The target is eukaryotic 40S ribosomal protein S16.

Target sequence: MSQGQELEQVQCFGRKKTAVAVTYCKRGRGLIKINGCPIELVEPEILRFKAFEPILLLGKSRFAGVDMRIRVKGGGHTSQIYAIRQSIAKALVAFYQKYVDEQSKKEIKDILVRYDRTLLVADPRRCEPKKFGGRGARARFQKSYR

Starting minibinder sequence: MPTLEELMKALDEFMKENGDGSSKKSRRVIRIMDKAFRAFQKGDIDGEEDLVKLLAKMLKIAKKEQ

Here is the predicted structure of the unmutated complex.
Amino acid sequence: MSQGQELEQVQCFGRKKTAVAVTYCKRGRGLIKINGCPIELVEPEILRFKAFEPILLLGKSRFAGVDMRIRVKGGGHTSQIYAIRQSIAKALVAFYQKYVDEQSKKEIKDILVRYDRTLLVADPRRCEPKKFGGRGARARFQKSYR
Amino acid sequence: MPTLEELMKALDEFMKENGDGSSKKSRRVIRIMDKAFRAFQKGDIDGEEDLVKLLAKMLKIAKKEQ
Repeated sequence: MSQGQELEQVQCFGRKKTAVAVTYCKRGRGLIKINGCPIELVEPEILRFKAFEPILLLGKSRFAGVDMRIRVKGGGHTSQIYAIRQSIAKALVAFYQKYVDEQSKKEIKDILVRYDRTLLVADPRRCEPKKFGGRGARARFQKSYR
Repeated sequence: MPTLEELMKALDEFMKENGDGSSKKSRRVIRIMDKAFRAFQKGDIDGEEDLVKLLAKMLKIAKKEQ
């Protein structure tokens, strides 16, 4: 675009346990980076597929018009990947709603929800702290009770 | 032919069932998957049909090597 000053962008975040991912999505050329690294290199490798889920489901064409910069913090590797995939999905839906059209946005949202609703909303089962009964951060320090 | 969603869910289930990906089978699938993702991002795979065929092939390999 030729305006230069008015950016078509949205900011969305995903969350899993203590992990938080923030995606800054703007009109662009299909670049997706996580903490400065291309999404194709995200670790761990076994979970890389999970990070790609929104992109695989919706196709490269729907992402080709945007650039996404993702910052992720907190939690472990698994939680971070889930936070990342959620923030990507939310950001694309929000971008389409705001700068494209409602029909395209509904198509995208339907595809994502049909596959896995947690891409757009918090896990319905939620991590229930009582089920984990763990010692929390202090316990890891001593291995608690062996 | 399974849908893209069905293939993705089946592949996810395979990866979960095969632990942390340390087995030779899991590492082969991961390596093939990474090459496919790079090709997909470059545009060398240019449609959902091509992606479905690729994912189905990966899953078939994963299930046949018992």

All structures and binding outcomes here are computer predictions, not measurements.

Do the binder mutations p.Asp34Glu, p.Phe37Trp and p.Leu51Tyr compromise binding relative to the starting design, the first reference?

Result: No, predicted binding is about the same, and the reference stays. On helix 2, Trp37 reaches target Ile39, Glu40 and Ile55 but leaves Phe49, which Tyr51 on helix 3 picks up. The binder shifts and loses salt bridges to target Arg48 and Arg114, perhaps cancelling the added packing.

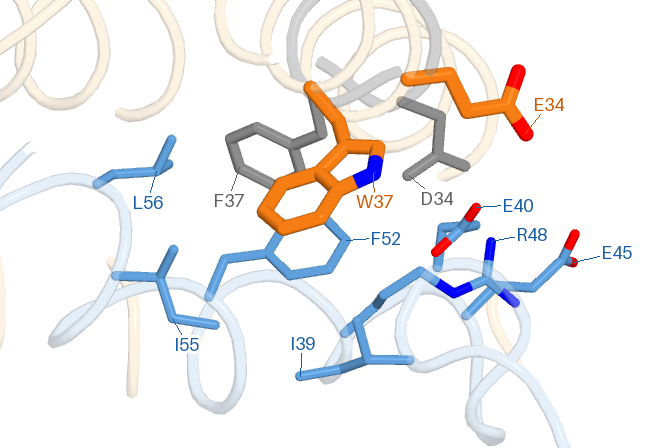
Binder mutations p.Phe37Trp and p.Asp34Glu, old side chains gray and new ones orange, with target Arg48, Phe52 and Leu56 in blue. Each close-up shows one of several predicted models, with close polar atoms joined by dashes; the text goes by what most predictions agree on, which may be fewer bonds.

Would p.Gly21Trp, p.Phe37Val and p.Gln41His tighten or loosen the grip on the target?

Result: Loosen it, by prediction. In the reference, Phe37 lies against target Phe49, Phe52 and Leu56, Gln41 hydrogen-bonds to target Glu40, and loop residue Gly21 grazes target Ile46. The variant cannot be placed reliably, so its contacts are unknown.

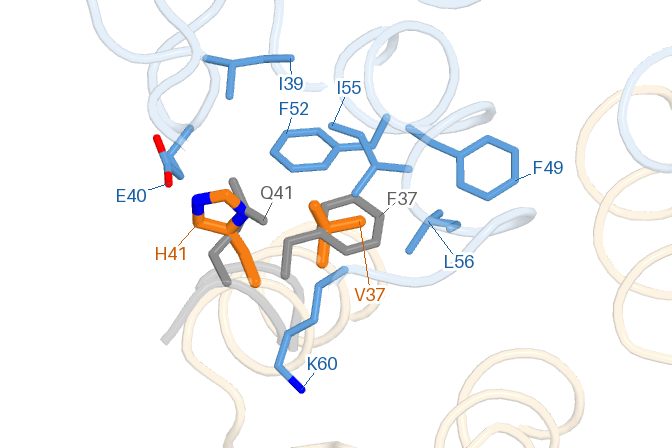
Mutations p.Gln41His and p.Phe37Val with target Glu40, Phe49 and Phe52.

Is the variant with p.Ile30Asn, p.Asp34Asn, p.Phe37Leu and p.Gln41Met a tighter or looser binder than the reference?

Result: Tighter, as modelled, and it becomes the reference. Along helix 2, Asn34 hydrogen-bonds to target Arg48 without placing a negative charge beside Glu45. Leu37 and Met41 both cover target Phe52, while Asn30 makes less contact than isoleucine. Relieved repulsion may help, but no mutation is tested alone.

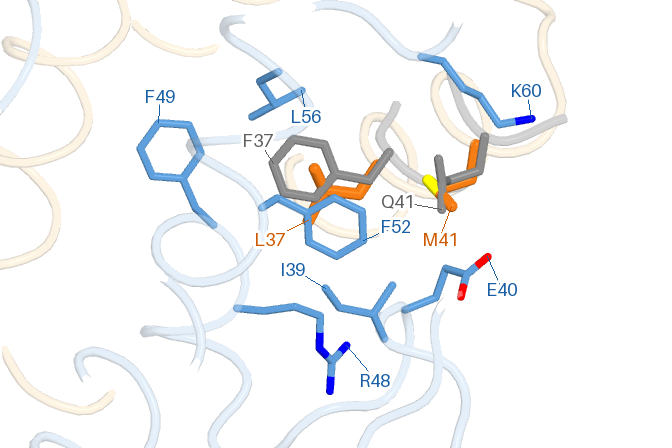
Mutations p.Gln41Met and p.Phe37Leu with target Glu40, Arg48 and Phe52.

Are p.Leu4Asp, p.Asn18Phe, p.Leu37Gln and p.Phe40Leu likely to hurt the interaction?

Result: Yes, predicted binding falls sharply, with no dependable pose. Binder positions 4 and 18 have little or no contact in the reference, whereas Leu37 and Phe40 cover the greasy patch around target Leu56. Making one polar and the other smaller plausibly weakens that cover.

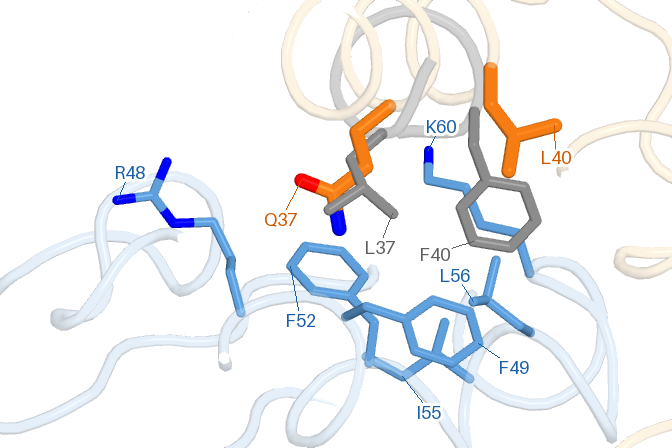
Mutations p.Leu37Gln and p.Phe40Leu, laid onto the reference pose, with target Phe52, Ile55 and Leu56.

What is the effect of p.Met15Phe and p.Ile61Val on binding?

Result: Neutral, by prediction, so neither is kept. Position 15 on helix 1 exchanges target Ile46 for Phe49, one hydrophobic contact for another. Binder position 61 stays off the interface.

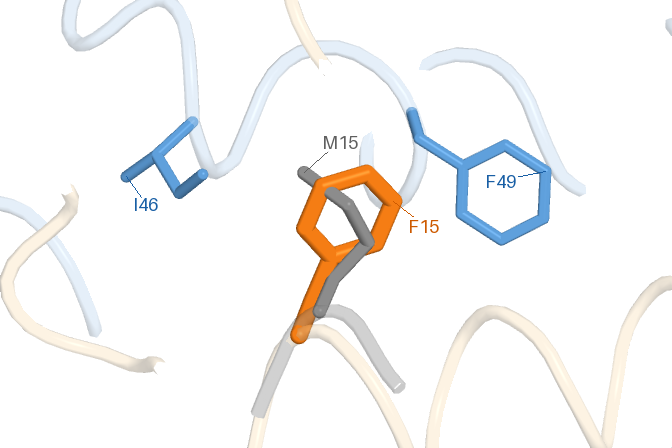
Mutation p.Met15Phe with target Ile46 and Phe49.

Compared with the reference, does the version with p.Glu5Gln and p.Asp20Glu bind better?

Result: No, computed binding is on a par. Gln5 on helix 1 rests against target Arg114 without the former salt bridge, suggesting that this charge pair is dispensable. In the binder's loop, Glu20 makes no lasting contact.

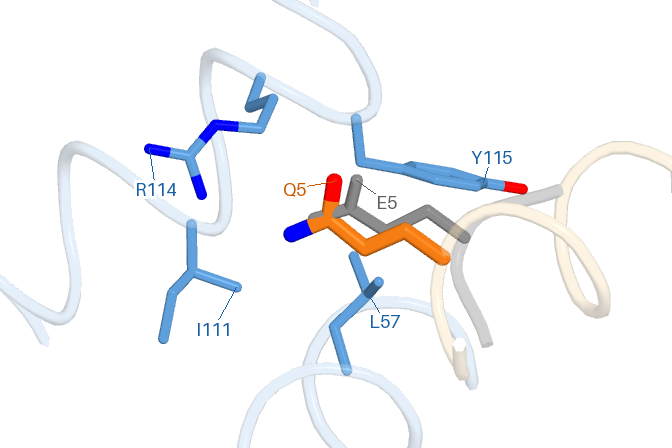
Mutation p.Glu5Gln with target Arg114 and Tyr115.

Do p.Met8Gln and p.Lys16Asp compromise binding?

Result: Yes, predicted binding is severely compromised, and no trustworthy pose emerges. In the reference, Met8 on helix 1 nestles among target Phe49, Glu53, Leu56, Leu57 and Tyr115, a mostly nonpolar site ill suited to an amide. That seems the likelier cause, since replacing Lys16 removes a like charge near target Lys50.

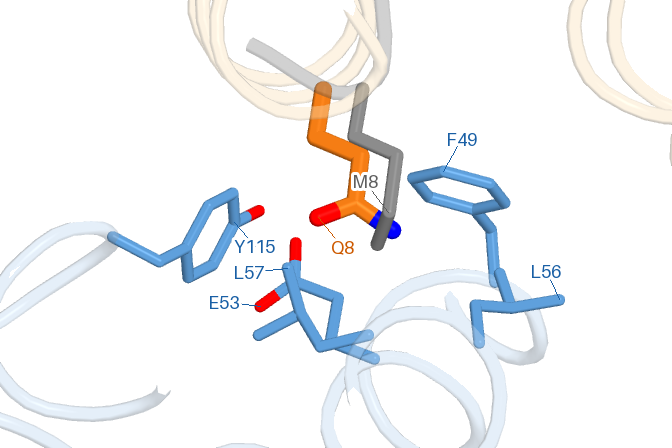
Mutation p.Met8Gln with target Phe49, Leu56, Leu57 and Tyr115.

Would p.Asp20Asn and p.Met33Val tighten or loosen the grip?

Result: Neither, the prediction suggests. Val33 on helix 2 meets target Phe49 as methionine does, so a smaller hydrophobic residue seems sufficient. Asn20 only brushes the target, and binder Asn34 moves its hydrogen bond from target Arg48 to the Glu45 backbone.

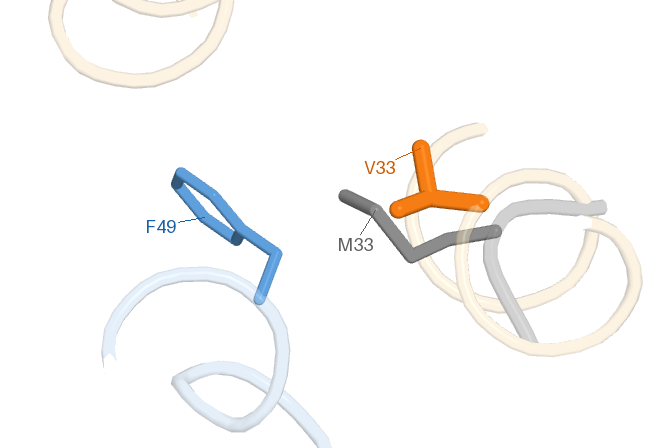
Mutation p.Met33Val with target Phe49.

Is the variant with p.Gly19Gln and p.Leu37Glu a tighter or looser binder?

Result: Far looser, as predicted, with no reliable placement. Loop residue Gly19 only skims target Ile46 in the reference, but Leu37 sits against target Arg48, Phe52 and Leu56. Burying a carboxylate there probably costs more than the nearby arginine could repay.

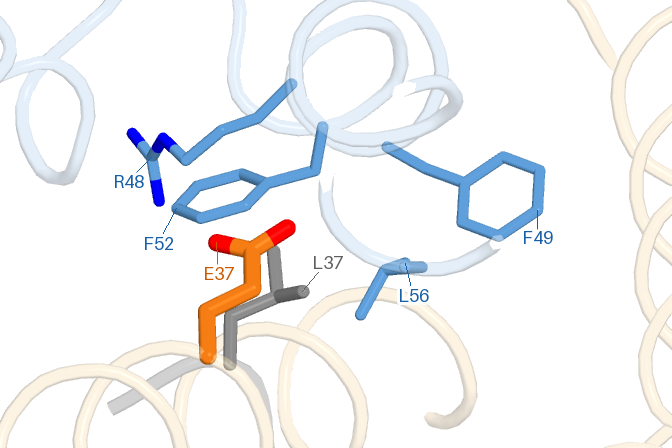
Mutation p.Leu37Glu with target Arg48, Phe52 and Leu56.

Could you say whether p.Met8Gln, p.Asn30Thr and p.Asp44Glu are likely to hurt the interaction?

Result: Yes, they are predicted to hurt it. The binder shifts, and Gln8 hydrogen-bonds to target Asp116, abandoning methionine's contacts with Phe49, Glu53, Leu56 and Leu57. Thr30 meets target Glu45, and binder Glu44 stays clear. Lost hydrophobic packing at position 8 is again the likely cause.

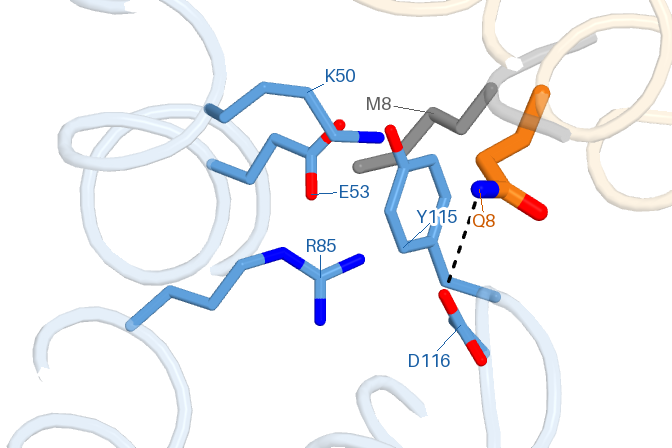
Mutation p.Met8Gln, the old binder laid onto the new pose, with target Tyr115 and Asp116.

What is the effect of p.Asp12Ser, p.Asn30Ser, p.Ile32Leu and p.Lys60Ala?

Result: Neutral, as computed. On helix 1, Ser12 replaces a salt bridge to target Lys50 with a hydrogen bond and removes a like charge near target Glu53, possibly an even trade. Binder Ser30 hardly touches the target, and positions 32 and 60 make no steady contact.

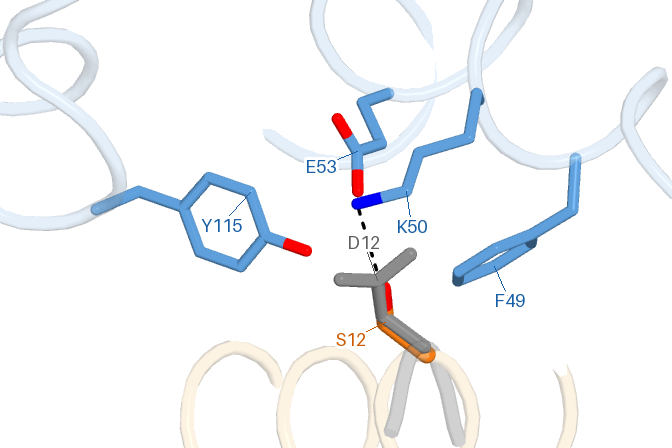
Mutation p.Asp12Ser with target Lys50 and Glu53.

Does the version with p.Asp12Ser, p.Ser26Ala and p.Ile32Leu improve on the reference?

Result: Yes, predicted binding improves, and all three are carried forward. Ser12 again hydrogen-bonds to target Lys50, while binder Ala26 and Leu32 lie off the interface. The contacts do not explain why this variant outdoes the previous one, though alanine may steady helix 2.

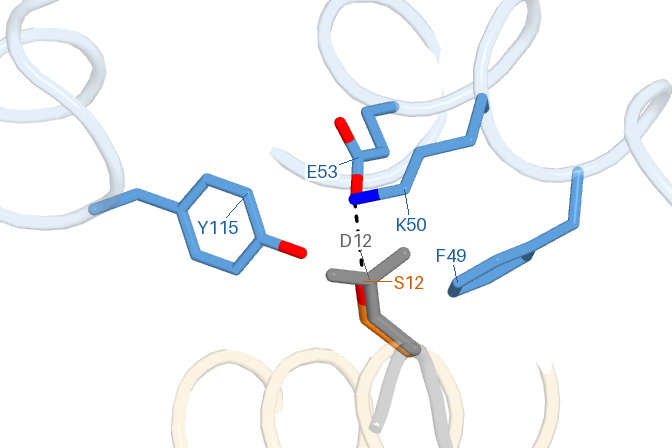
Mutation p.Asp12Ser with target Phe49, Lys50 and Glu53.

Do p.Met15Phe and p.Gly19Ala compromise binding?

Result: They don't; they strengthen it in the model, giving a new reference. Phe15 spans target Ile46 and Phe49, where Met15 reaches only Phe49, and Ala19 lightly touches target Ile46 and Leu47. Because the earlier Phe15 variant is neutral, the gain may depend on Ala19 or the changed background.

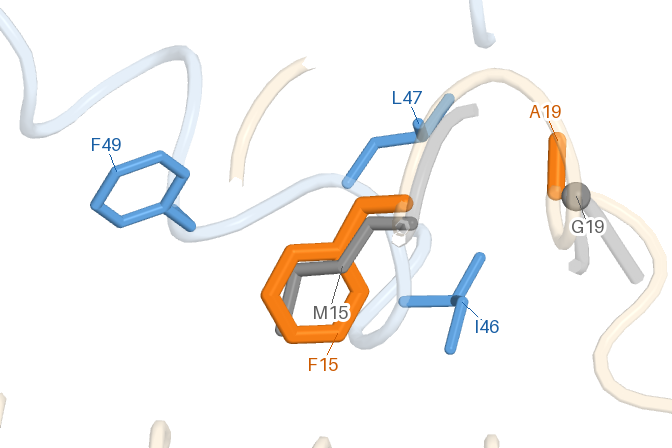
Mutations p.Met15Phe and p.Gly19Ala with target Ile46, Leu47 and Phe49.

Would p.Ser12Arg, p.Leu37Pro, p.Arg38Leu and p.Phe40Met tighten or loosen the grip?

Result: Loosen it greatly, by prediction. Arg12 leaves target Lys50 and Glu53 for Tyr115, and Pro37 loses target Arg48 and Leu56. Met40 keeps phenylalanine's partners, while Leu38 grazes target Glu40. Proline, lacking a backbone NH, may also distort helix 2, though the blame cannot be apportioned.

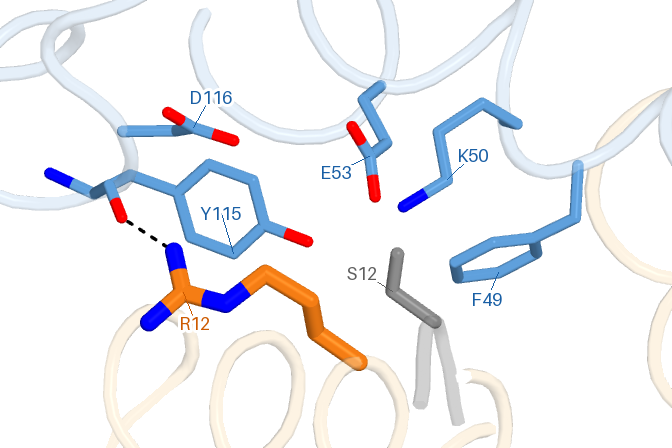
Mutation p.Ser12Arg with target Lys50, Glu53 and Tyr115.

Relative to the reference, is the variant with p.Lys9Arg and p.Lys16Asp tighter or looser?

Result: Tighter, as computed, and both helix 1 mutations are kept. Arg9 hydrogen-bonds to the backbone of target Tyr115 as well as Arg114. Asp16 forms a salt bridge with target Lys50 and a hydrogen bond with Tyr82, residues that lysine scarcely reaches. This suggests that Gln8 drives the loss in the earlier Asp16 variant.

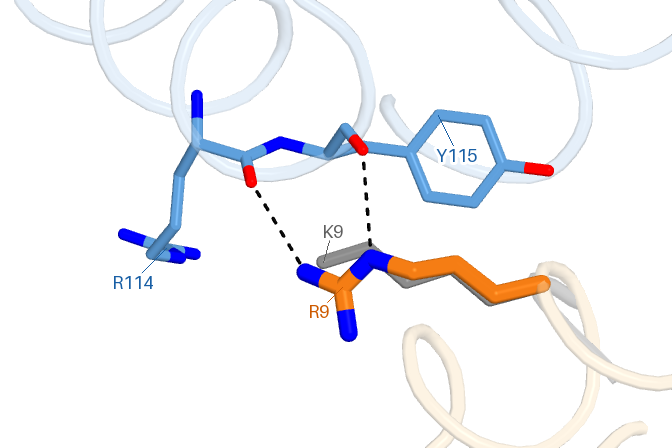
Mutation p.Lys9Arg with target Arg114 and Tyr115.

Are p.Met8Leu and p.Ser12Gln likely to hurt the interaction?

Result: Yes, modelled binding weakens. Leu8 keeps the hydrophobic partners but loses target Glu53 and a backbone hydrogen bond to Tyr115. Gln12 no longer hydrogen-bonds to target Glu53, nor binder Asp16 to target Tyr82. Branching at position 8 or bulk at 12 may disturb the fit.

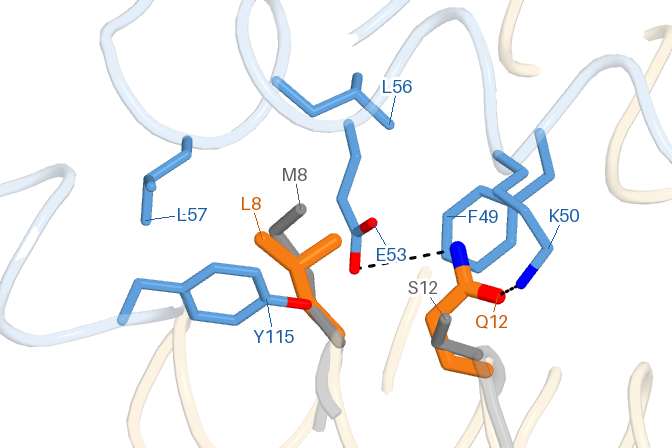
Mutations p.Met8Leu and p.Ser12Gln with target Phe49, Glu53 and Tyr115.

What do p.Met1Gly and p.Glu48Arg do to binding?

Result: Positive, by prediction, and this variant becomes the reference. Position 1 has no steady contact before or after, and the binder's new Arg48 on helix 3 merely brushes target Leu57. The contacts do not account for the gain.

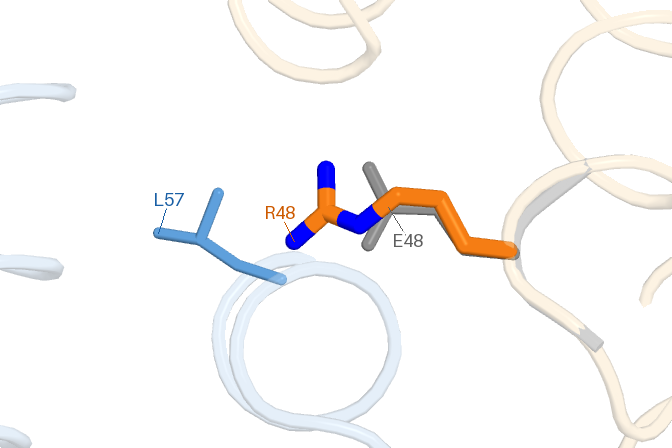
Mutation p.Glu48Arg with target Leu57.

Compared with the reference, has binding improved in the version with p.Phe40Gln and p.Met41Gly?

Result: No, predicted binding declines. On helix 2, Gln40 keeps target Leu56 but loses Ile55 and Lys60. Gly41 retains the backbone hydrogen bond to target Lys60 but has no side chain to cover Glu40 and Phe52. The lost packing probably explains the decline.

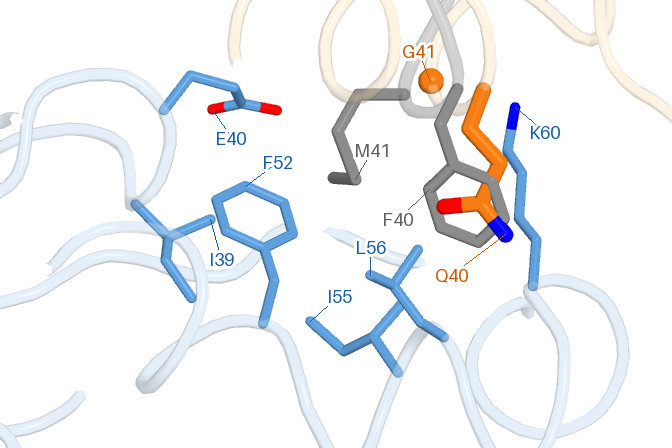
Mutations p.Phe40Gln and p.Met41Gly with target Phe52, Ile55, Leu56 and Lys60.

Do p.Ala10Arg and p.Glu65Pro compromise binding?

Result: No, computed binding is essentially intact, and the reference stays. Neither binder position 10 on helix 1 nor position 65 in the tail engages the target, before or after mutation.

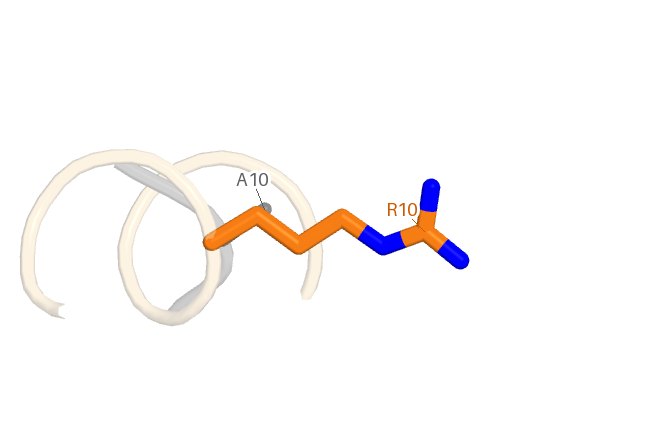
Mutation p.Ala10Arg, with no target residue close enough to draw.

The best design overall is the variant that adds p.Met1Gly and p.Glu48Arg, and it is predicted to bind far better than the start. It also carries p.Lys9Arg, p.Asp12Ser, p.Met15Phe, p.Lys16Asp, p.Gly19Ala, p.Ser26Ala, p.Ile30Asn, p.Ile32Leu, p.Asp34Asn, p.Phe37Leu and p.Gln41Met.

Final sequence: GPTLEELMRALSEFFDENADGSSKKARRVNRLMNKALRAFMKGDIDGREDLVKLLAKMLKIAKKEQ

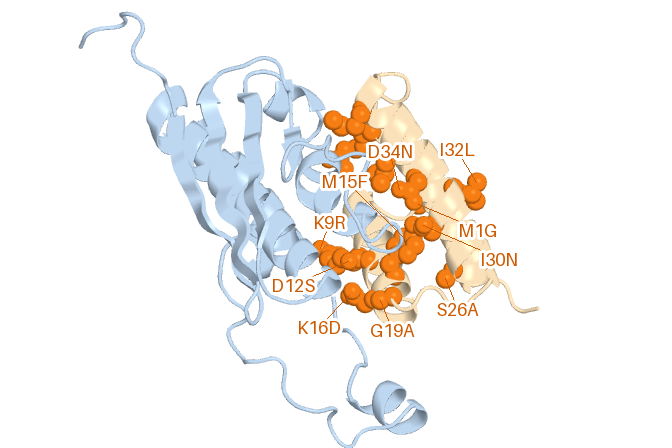
The whole final complex, target pale blue and binder pale orange, with side chains that differ from the start as orange spheres.

What does this target want from a binder?

The predictions favor hydrophobic cover for target Phe49, Phe52, Leu56 and their neighbours. Binder helix 1 supplies flexible Met8, Leu11 and aromatic Phe15. Helix 2 supplies Met33, Leu37, aromatic Phe40 and Met41, and helix 3 adds Leu51. Position 37 appears to need a nonpolar side chain at least as large as leucine, whereas position 33 tolerates valine.

Around that core, the predictions favor polar groups matched to the target's charges. These are a small, neutral Ser12 between target Lys50 and Glu53, a neutral Asn34 between target Glu45 and Arg48, an acidic Asp16 facing target Lys50 and Tyr82, and Arg9 reaching the target backbone at Arg114 and Tyr115.

They disfavor variants with glutamine or leucine at binder position 8, long side chains at 12, valine, proline or polar residues at 37, or no aromatic ring at 40. Every variant combines mutations, so these preferences for single positions remain inferences.